# Designing a minibinder for a DUF2812 protein

A phenylalanine in a target loop, ringed by side chains from all three helices of an 87-residue minibinder, marks this site on the DUF2812 domain-containing protein from Tissierellia. All structures and outcomes here are computed predictions, not measurements.

Target: MGKRIRKILFGDLFNIEEYEEYFSEMSREGLHLQKIGRYFAYFEEGEPSYLNYRIDIVKKDEKEIKIRQYKRKGWSFVSEKDSFLIFSSPENSGFHKIL

Starting binder: DDDDDEEVRSIIEQIRELKLELIKKGDKKKLKKFKKIVRKARKNYSSTVVDDDDDDEEDEEDRRVAYSIYTPVLRILIKILNDDDDQ

Co-folded model of the target and the binder:
């Protein structure tokens, strides 16, 4: 039971870090990135959550390998577009060095 | 599929070139305005729940909507750049 909402993209207008932060902000508002199109990003409505996003540039032949590598490091695959792969992972909220 | 796609790509490239030019100048004030205008455009786009199951296929209608958003954004950004003309 989720709604789909789309937001305009500006291609590579933002650097990767700015897009990562933008998607993280959207997740805090309960809009979780579902896929990336040529002109729009598409979000699914859900529970607000603190997610980190990572965008990587990967050759076509290496996409599956990268997805597995990210998965081993705790990153879930979200979407791909062209050479870009997008991943998400829960923030380590409340993580502190106890010792 | 050719002319329309090329026009949208050209607008995006122009916007990108303006950003790169502002970075090159080191104009932090205009870069902040640039980012603010882009964020405003993303916020002002009305969200609509349409049909949420088909992958990919942003089509000609989606391109026309994007074009109608990109064009006024480009004009605003050009004004910002020309505001500091230093012949």
């Amino acid at each position: 039971m989720g709604k789909r909402i789309r937001k305009i993209l500006f291609g590579d207008l933002f650097n990767i870090e700015e897009y990562e932060e933008y998607f993280s902000e959207m997740s805090r508002e309960g809009l979780h990135l579902q896929k990336i199109g040529r002109y729009f990003a598409y979000f699914e409505e859900g529970e607000p959550s603190y997610l980190n996003y990572r965008i990587d540039i990967v050759k076509k032949d290496e996409k599956e390998i990268k997805i597995r590598q990210y998965k081993r490091k705790g990153w879930s695959f979200v979407s791909e577009k062209d050479s870009f792969l997008i991943f998400s992972s829960p923030e380590n909220s409340g993580f502190h060095k106890i010792l | 599929d050719d002319d329309d796609d090329e026009e949208v790509r050209s607008i995006i490239e122009q916007i990108r070139e303006l950003k790169l030019e502002l970075i090159k100048k080191g104009d932090k004030k205009k870069l902040k305005k640039f980012k603010k205008i882009v964020r405003k455009a993303r916020k002002n786009y009305s969200s609509t729940v349409v049909d949420d199951d088909d992958d990919d296929e942003e089509d000609e209608e989606d391109r026309r909507v994007a074009y109608s958003i990109y064009t006024p954004v480009l004009r605003i950004l050009i004004k910002i750049l020309n505001d500091d003309d230093d012949q």

Each variant mutates the working design, the best binder so far. Target residues are labelled as such, and all others are the binder's.

## Helix 3 and the target's aromatic turn

E58 lies against target residues 37–39 and hydrogen-bonds to target Y42 and the backbone of 38–40. Y70 covers target residues 8–10, bonding to the target L9 backbone. With E to M at position 58 and Y to F at position 70, contact should weaken sharply. No reliable pose emerges, perhaps because neither new side chain can form those bonds.

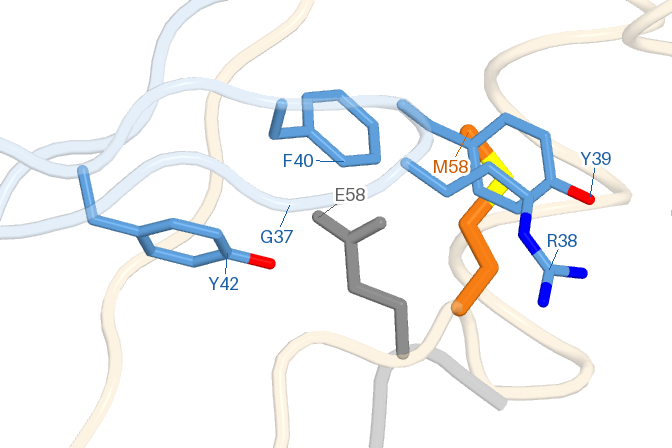
E to M at position 58 near target R38, Y39 and Y42, with the old side chain gray, the new orange and the target blue. Dashes in these pictures mark polar contacts in a single prediction; the description keeps to bonds found in a majority of the models.

E to R at position 58 replaces the same glutamate, alongside E to S at position 61, which has no lasting contact. The predicted result is a looser binder. R58 only grazes target Y42, and although D62 gains a bond there, that may not offset the lost backbone bonds.

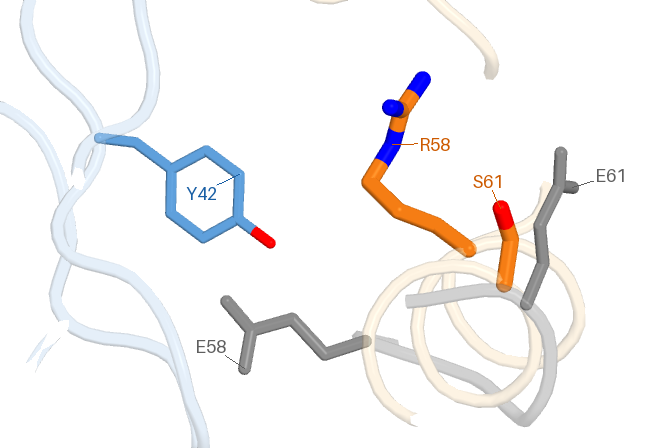
E to R at position 58 and E to S at position 61, with target Y42.

V49 rests on target R4, and A66 on target Y39 and F40. With V to D at position 49 and A to Q at position 66, engagement likely fades greatly. The binder cannot be placed confidently. Glutamine may crowd the rings, but either mutation could be responsible.

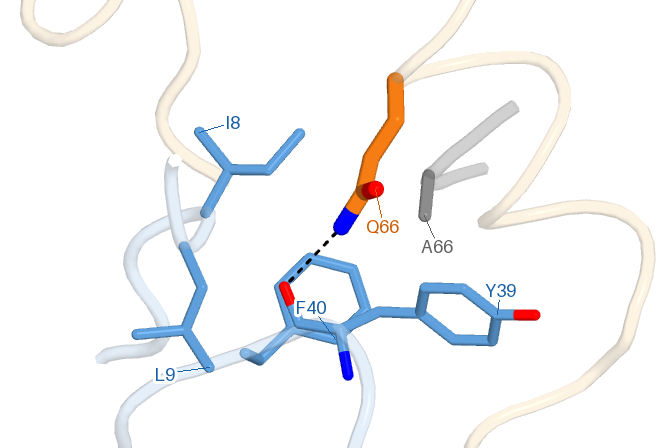
A to Q at position 66, with target Y39 and F40.

K35 brushes target E18, and V65 leans on target F40. When K to R at position 35 and V to A at position 65 are applied, contact should persist about unchanged. R35 has no stable partner and A65 only skims target R6 and F40, suggesting that neither original contact is essential here.

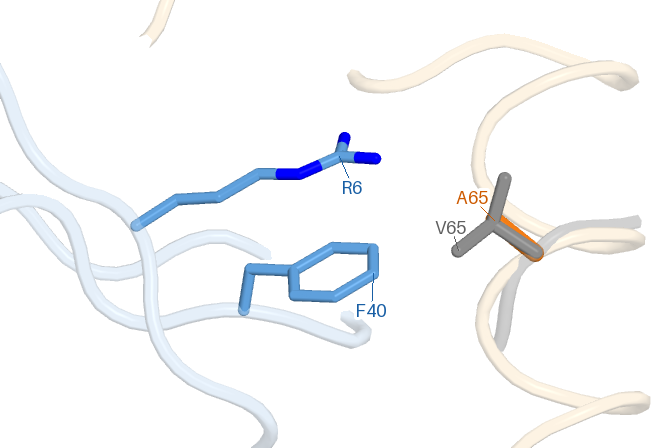
V to A at position 65, with target R6 and F40.

## The phenylalanine loop and neighboring strand

V38 in helix 2 touches target F10, while the loop residue Y45 grazes target R6. With V to L at position 38 and Y to V at position 45, engagement likely intensifies. L38 spans target F10, L13 and F14, K35 and R39 join it on target F14, and V45 makes only light contacts. The longer leucine plausibly fills this hydrophobic patch better, though its effect is not isolated. Both mutations enter the working design.

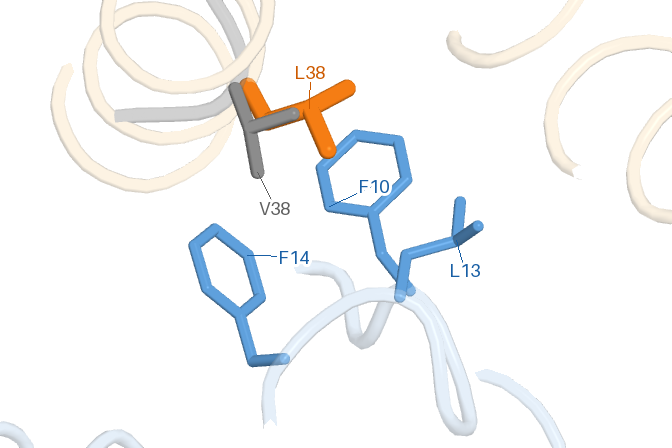
V to L at position 38, with target F10, L13 and F14.

K19 bonds to the target L13 backbone, and S47 to target R6. K to L at position 19 with S to V at position 47 is predicted to bind about as tightly as the working design. L19 meets target L13 and V47 target K3, while S46 takes over the bonds to target R6, possibly compensating. Neither mutation is kept.

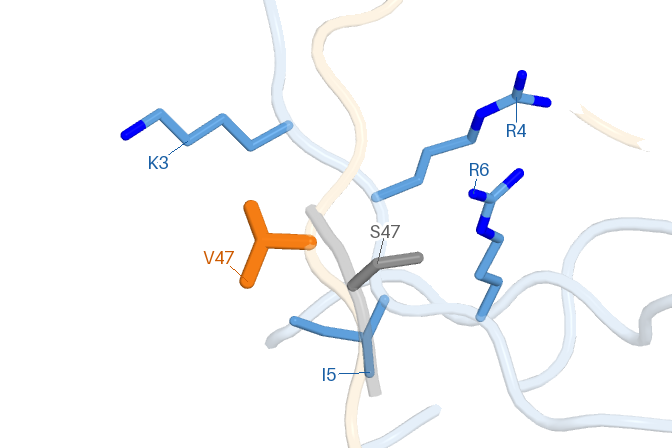
S to V at position 47, with target K3 through R6.

In helix 1, R9 brushes target R38, while R16 forms a salt bridge with target D12 and lies on target L13. With R to K at position 9 and R to H at position 16, contact should weaken. K9 finds no steady partner, and the shorter, mostly neutral H16 hardly reaches target D12, so the lost bridge is a likely cause.

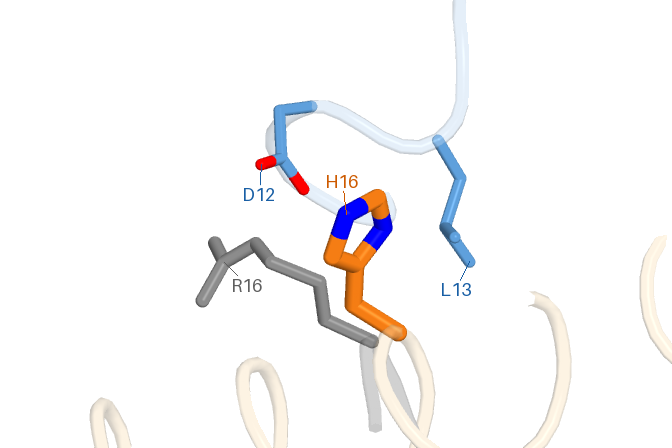
R to H at position 16, with target D12 and L13.

## The helix faces across both target loops

D5 bonds to target R38 and Y39, D51 grazes target G2, and E58 and Y70 hold the target backbone. The variant combines D to L at position 5, D to N at position 51, E to L at position 58 and Y to L at position 70, and is predicted to bind more loosely. L5 touches target Y39 and L70 target I8 and F10, while N51 and L58 disengage. Nonpolar contact apparently fails to replace the polar bonds.

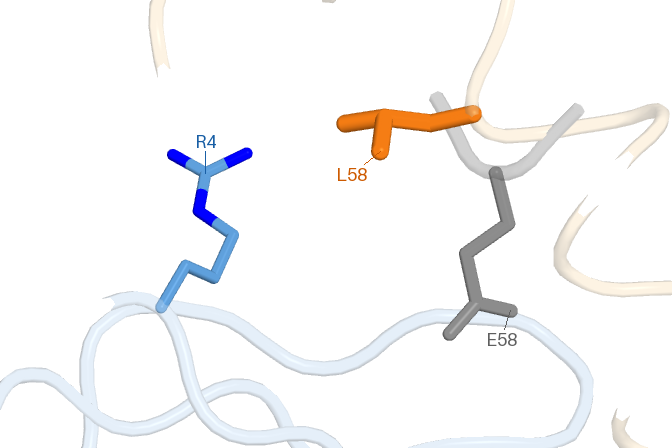
E to L at position 58, with target R4.

I15 sits on target L13, and E58 on the aromatic turn. With I to W at position 15 and E to L at position 58, engagement likely fades sharply. W15 adds target F10, but V73 loses it, R16 leaves target L13, and L58 merely brushes target Y42. Tryptophan may displace its neighbors, compounding the loss of the glutamate's bonds.

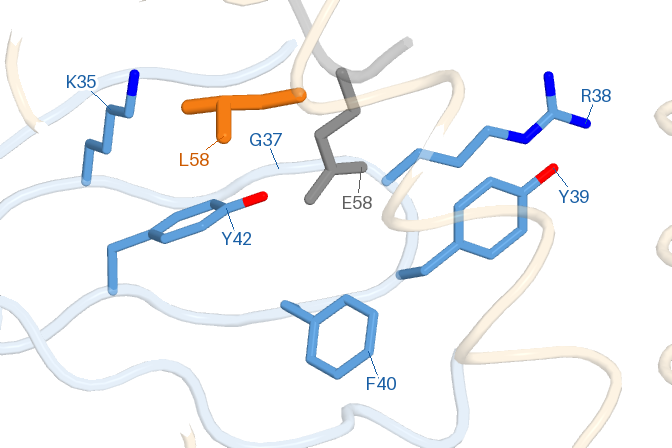
E to L at position 58, with target R38, Y39 and Y42.

L38 covers target F10, L13 and F14, and R63 lies on target Y39. When L to W at position 38 and R to I at position 63 are applied, contact should weaken greatly. Both W38 and R39 lose target F14, and I63 scarcely reaches target Y39. The indole may be too bulky for the patch.

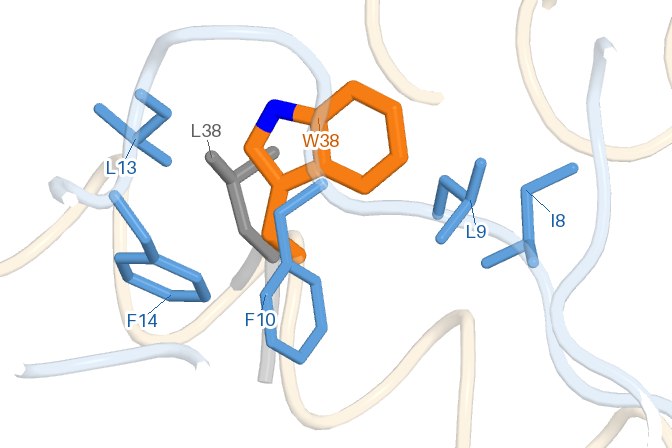
L to W at position 38, with target F10, L13 and F14.

E to R at position 58 and Y to M at position 70 replace two side chains that bond to the target backbone. The modelled binder is far looser. R58 has no stable contact, and M70 retains only target I8. Since the earlier R58 variant suffers less, losing tyrosine's ring and hydroxyl probably contributes.

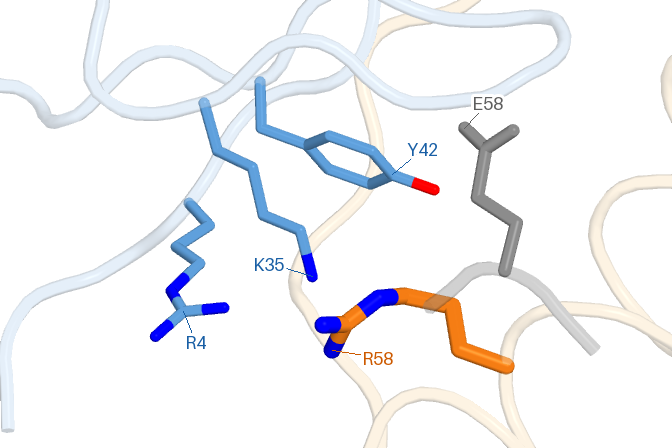
E to R at position 58, with target R4, K35 and Y42.

I12 grazes target F10, and R42 rests on target F14 and Y22. With I to Q at position 12 and R to G at position 42, engagement likely drops steeply. Both new residues make only glancing contacts. Glycine presumably leaves the aromatic surface uncovered and may destabilize helix 2, despite new salt bridges nearby.

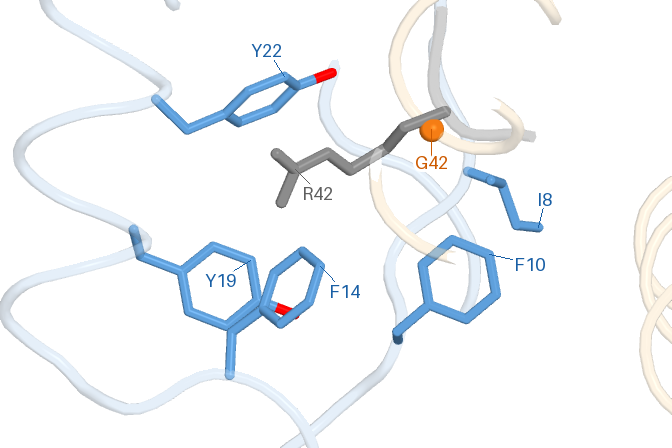
R to G at position 42, with target F14 and Y22.

## The binder's loop and flanking helices

D56 brushes target K35, and E58 holds the turn. With D to Y at position 56 and E to R at position 58, contact should stay about the same. Y56 has no steady partner, and R58 sits near the positive target R4 and K35. New bonds from E61 to target R6 and D62 to target Y42 may compensate. The working design stands.

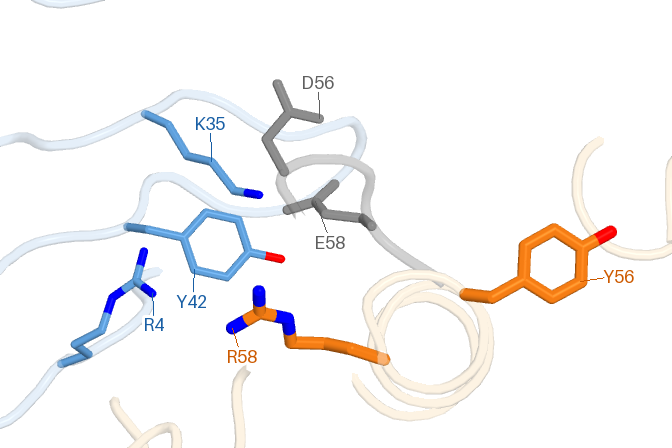
D to Y at position 56 and E to R at position 58, with target R4, K35 and Y42.

R16 bridges to target D12, V49 pairs backbones with target R4, D52 skims target R4 and K35, and E58 holds the turn. With R to G at position 16, V to Y at position 49, D to Q at position 52 and E to F at position 58, engagement likely fades greatly. Y49 adds target I5 and Y42, but Q52 and F58 disengage and G16 loses the bridge. The polar losses probably outweigh the added packing.

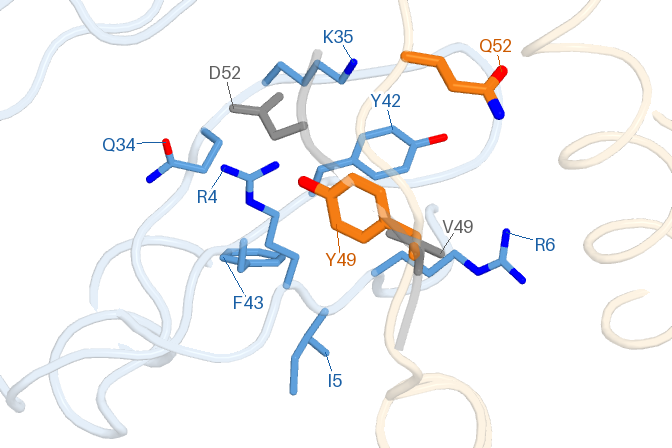
V to Y at position 49 and D to Q at position 52, with target R4, K35 and Y42.

R9 grazes target R38, R42 covers target F14 and Y22, and S47 and V49 pair with target R6 and R4. The variant has R to D at position 9, R to M at position 42, S to V at position 47 and V to A at position 49, and is predicted to bind more tightly. D9 forms a salt bridge with target R38 and a hydrogen bond with target Y39. M42 nestles among target I8, F10, F14, Y19 and Y22. The loop keeps its backbone pairing, while E58 loosens its hold. Matched charge and fuller hydrophobic burial are plausible reasons, and all four mutations carry forward.

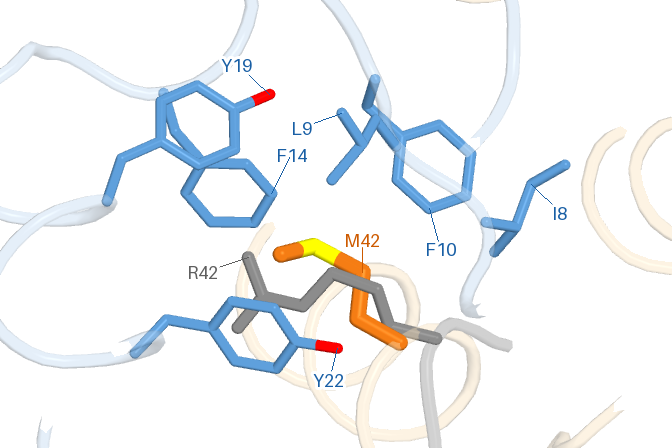
R to M at position 42, with target F10, F14, Y19 and Y22.

R16 contacts target D12 and L13, and A66 target Y39 and F40. When R to G at position 16 and A to S at position 66 are applied, contact should weaken sharply. S66 keeps both rings, but G16 cannot reach target D12, and D9 also loses its bonds. The missing salt bridges probably matter.

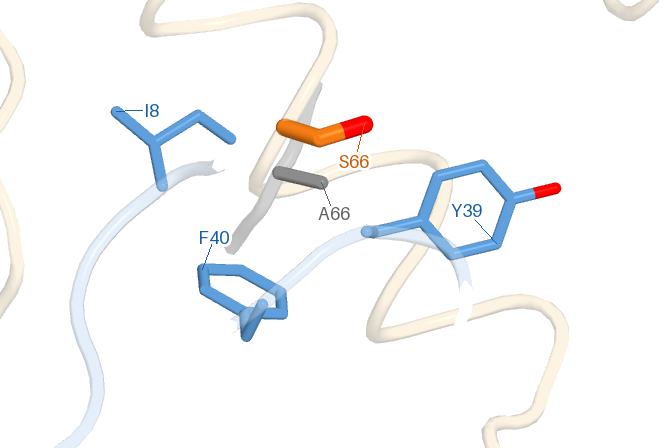
A to S at position 66, with target I8, Y39 and F40.

T48 touches target I5 and bonds through its backbone to target R6, while E58 now only skims the turn. T to P at position 48 with E to R at position 58 gives a predicted tighter binder, and both are kept. P48 retains the backbone bond, and R58 approaches the like-charged target K35. These contacts do not explain the gain, though proline might stiffen the loop.

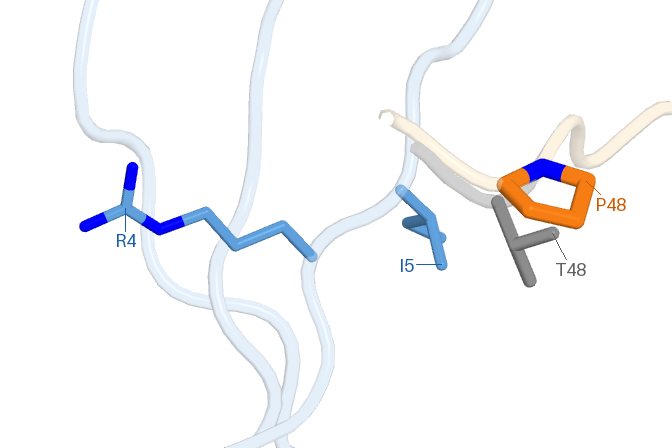
T to P at position 48, with target R4 and I5.

## The whole interface

That variant is the best overall, with a confidently modelled interface and far better predicted binding than the start.

Final binder: DDDDDEEVDSIIEQIRELKLELIKKGDKKKLKKFKKILRKAMKNVSVPAVDDDDDDERDEEDRRVAYSIYTPVLRILIKILNDDDDQ

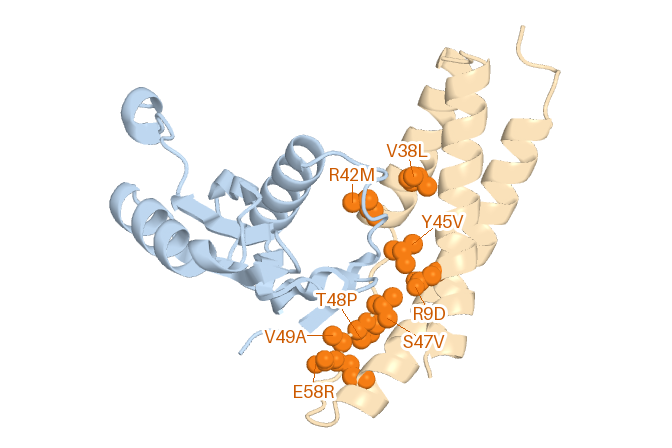
The final complex, with the target pale blue, the binder pale orange and side chains that differ from the start as orange spheres.

The predictions favor covering target F10, L13 and F14 with medium-sized hydrophobic side chains, notably L38 and M42, alongside a tyrosine at position 70 that bonds to the target backbone. Around this patch they favor complementary charges: R16 for target D12, and D9 for target R38. Positions 47–49 follow the target strand through backbone bonds and accommodate valine, proline and alanine, while a small alanine at position 66 suits target Y39 and F40. Position 58 depends on context, tolerating arginine in designs where E61 and D62 both engage the target.

Mutations always come in groups here, so individual preferences remain inferences. The predictions argue against tryptophan at positions 15 and 38, glycine at 16 and 42, and replacing A66 or Y70.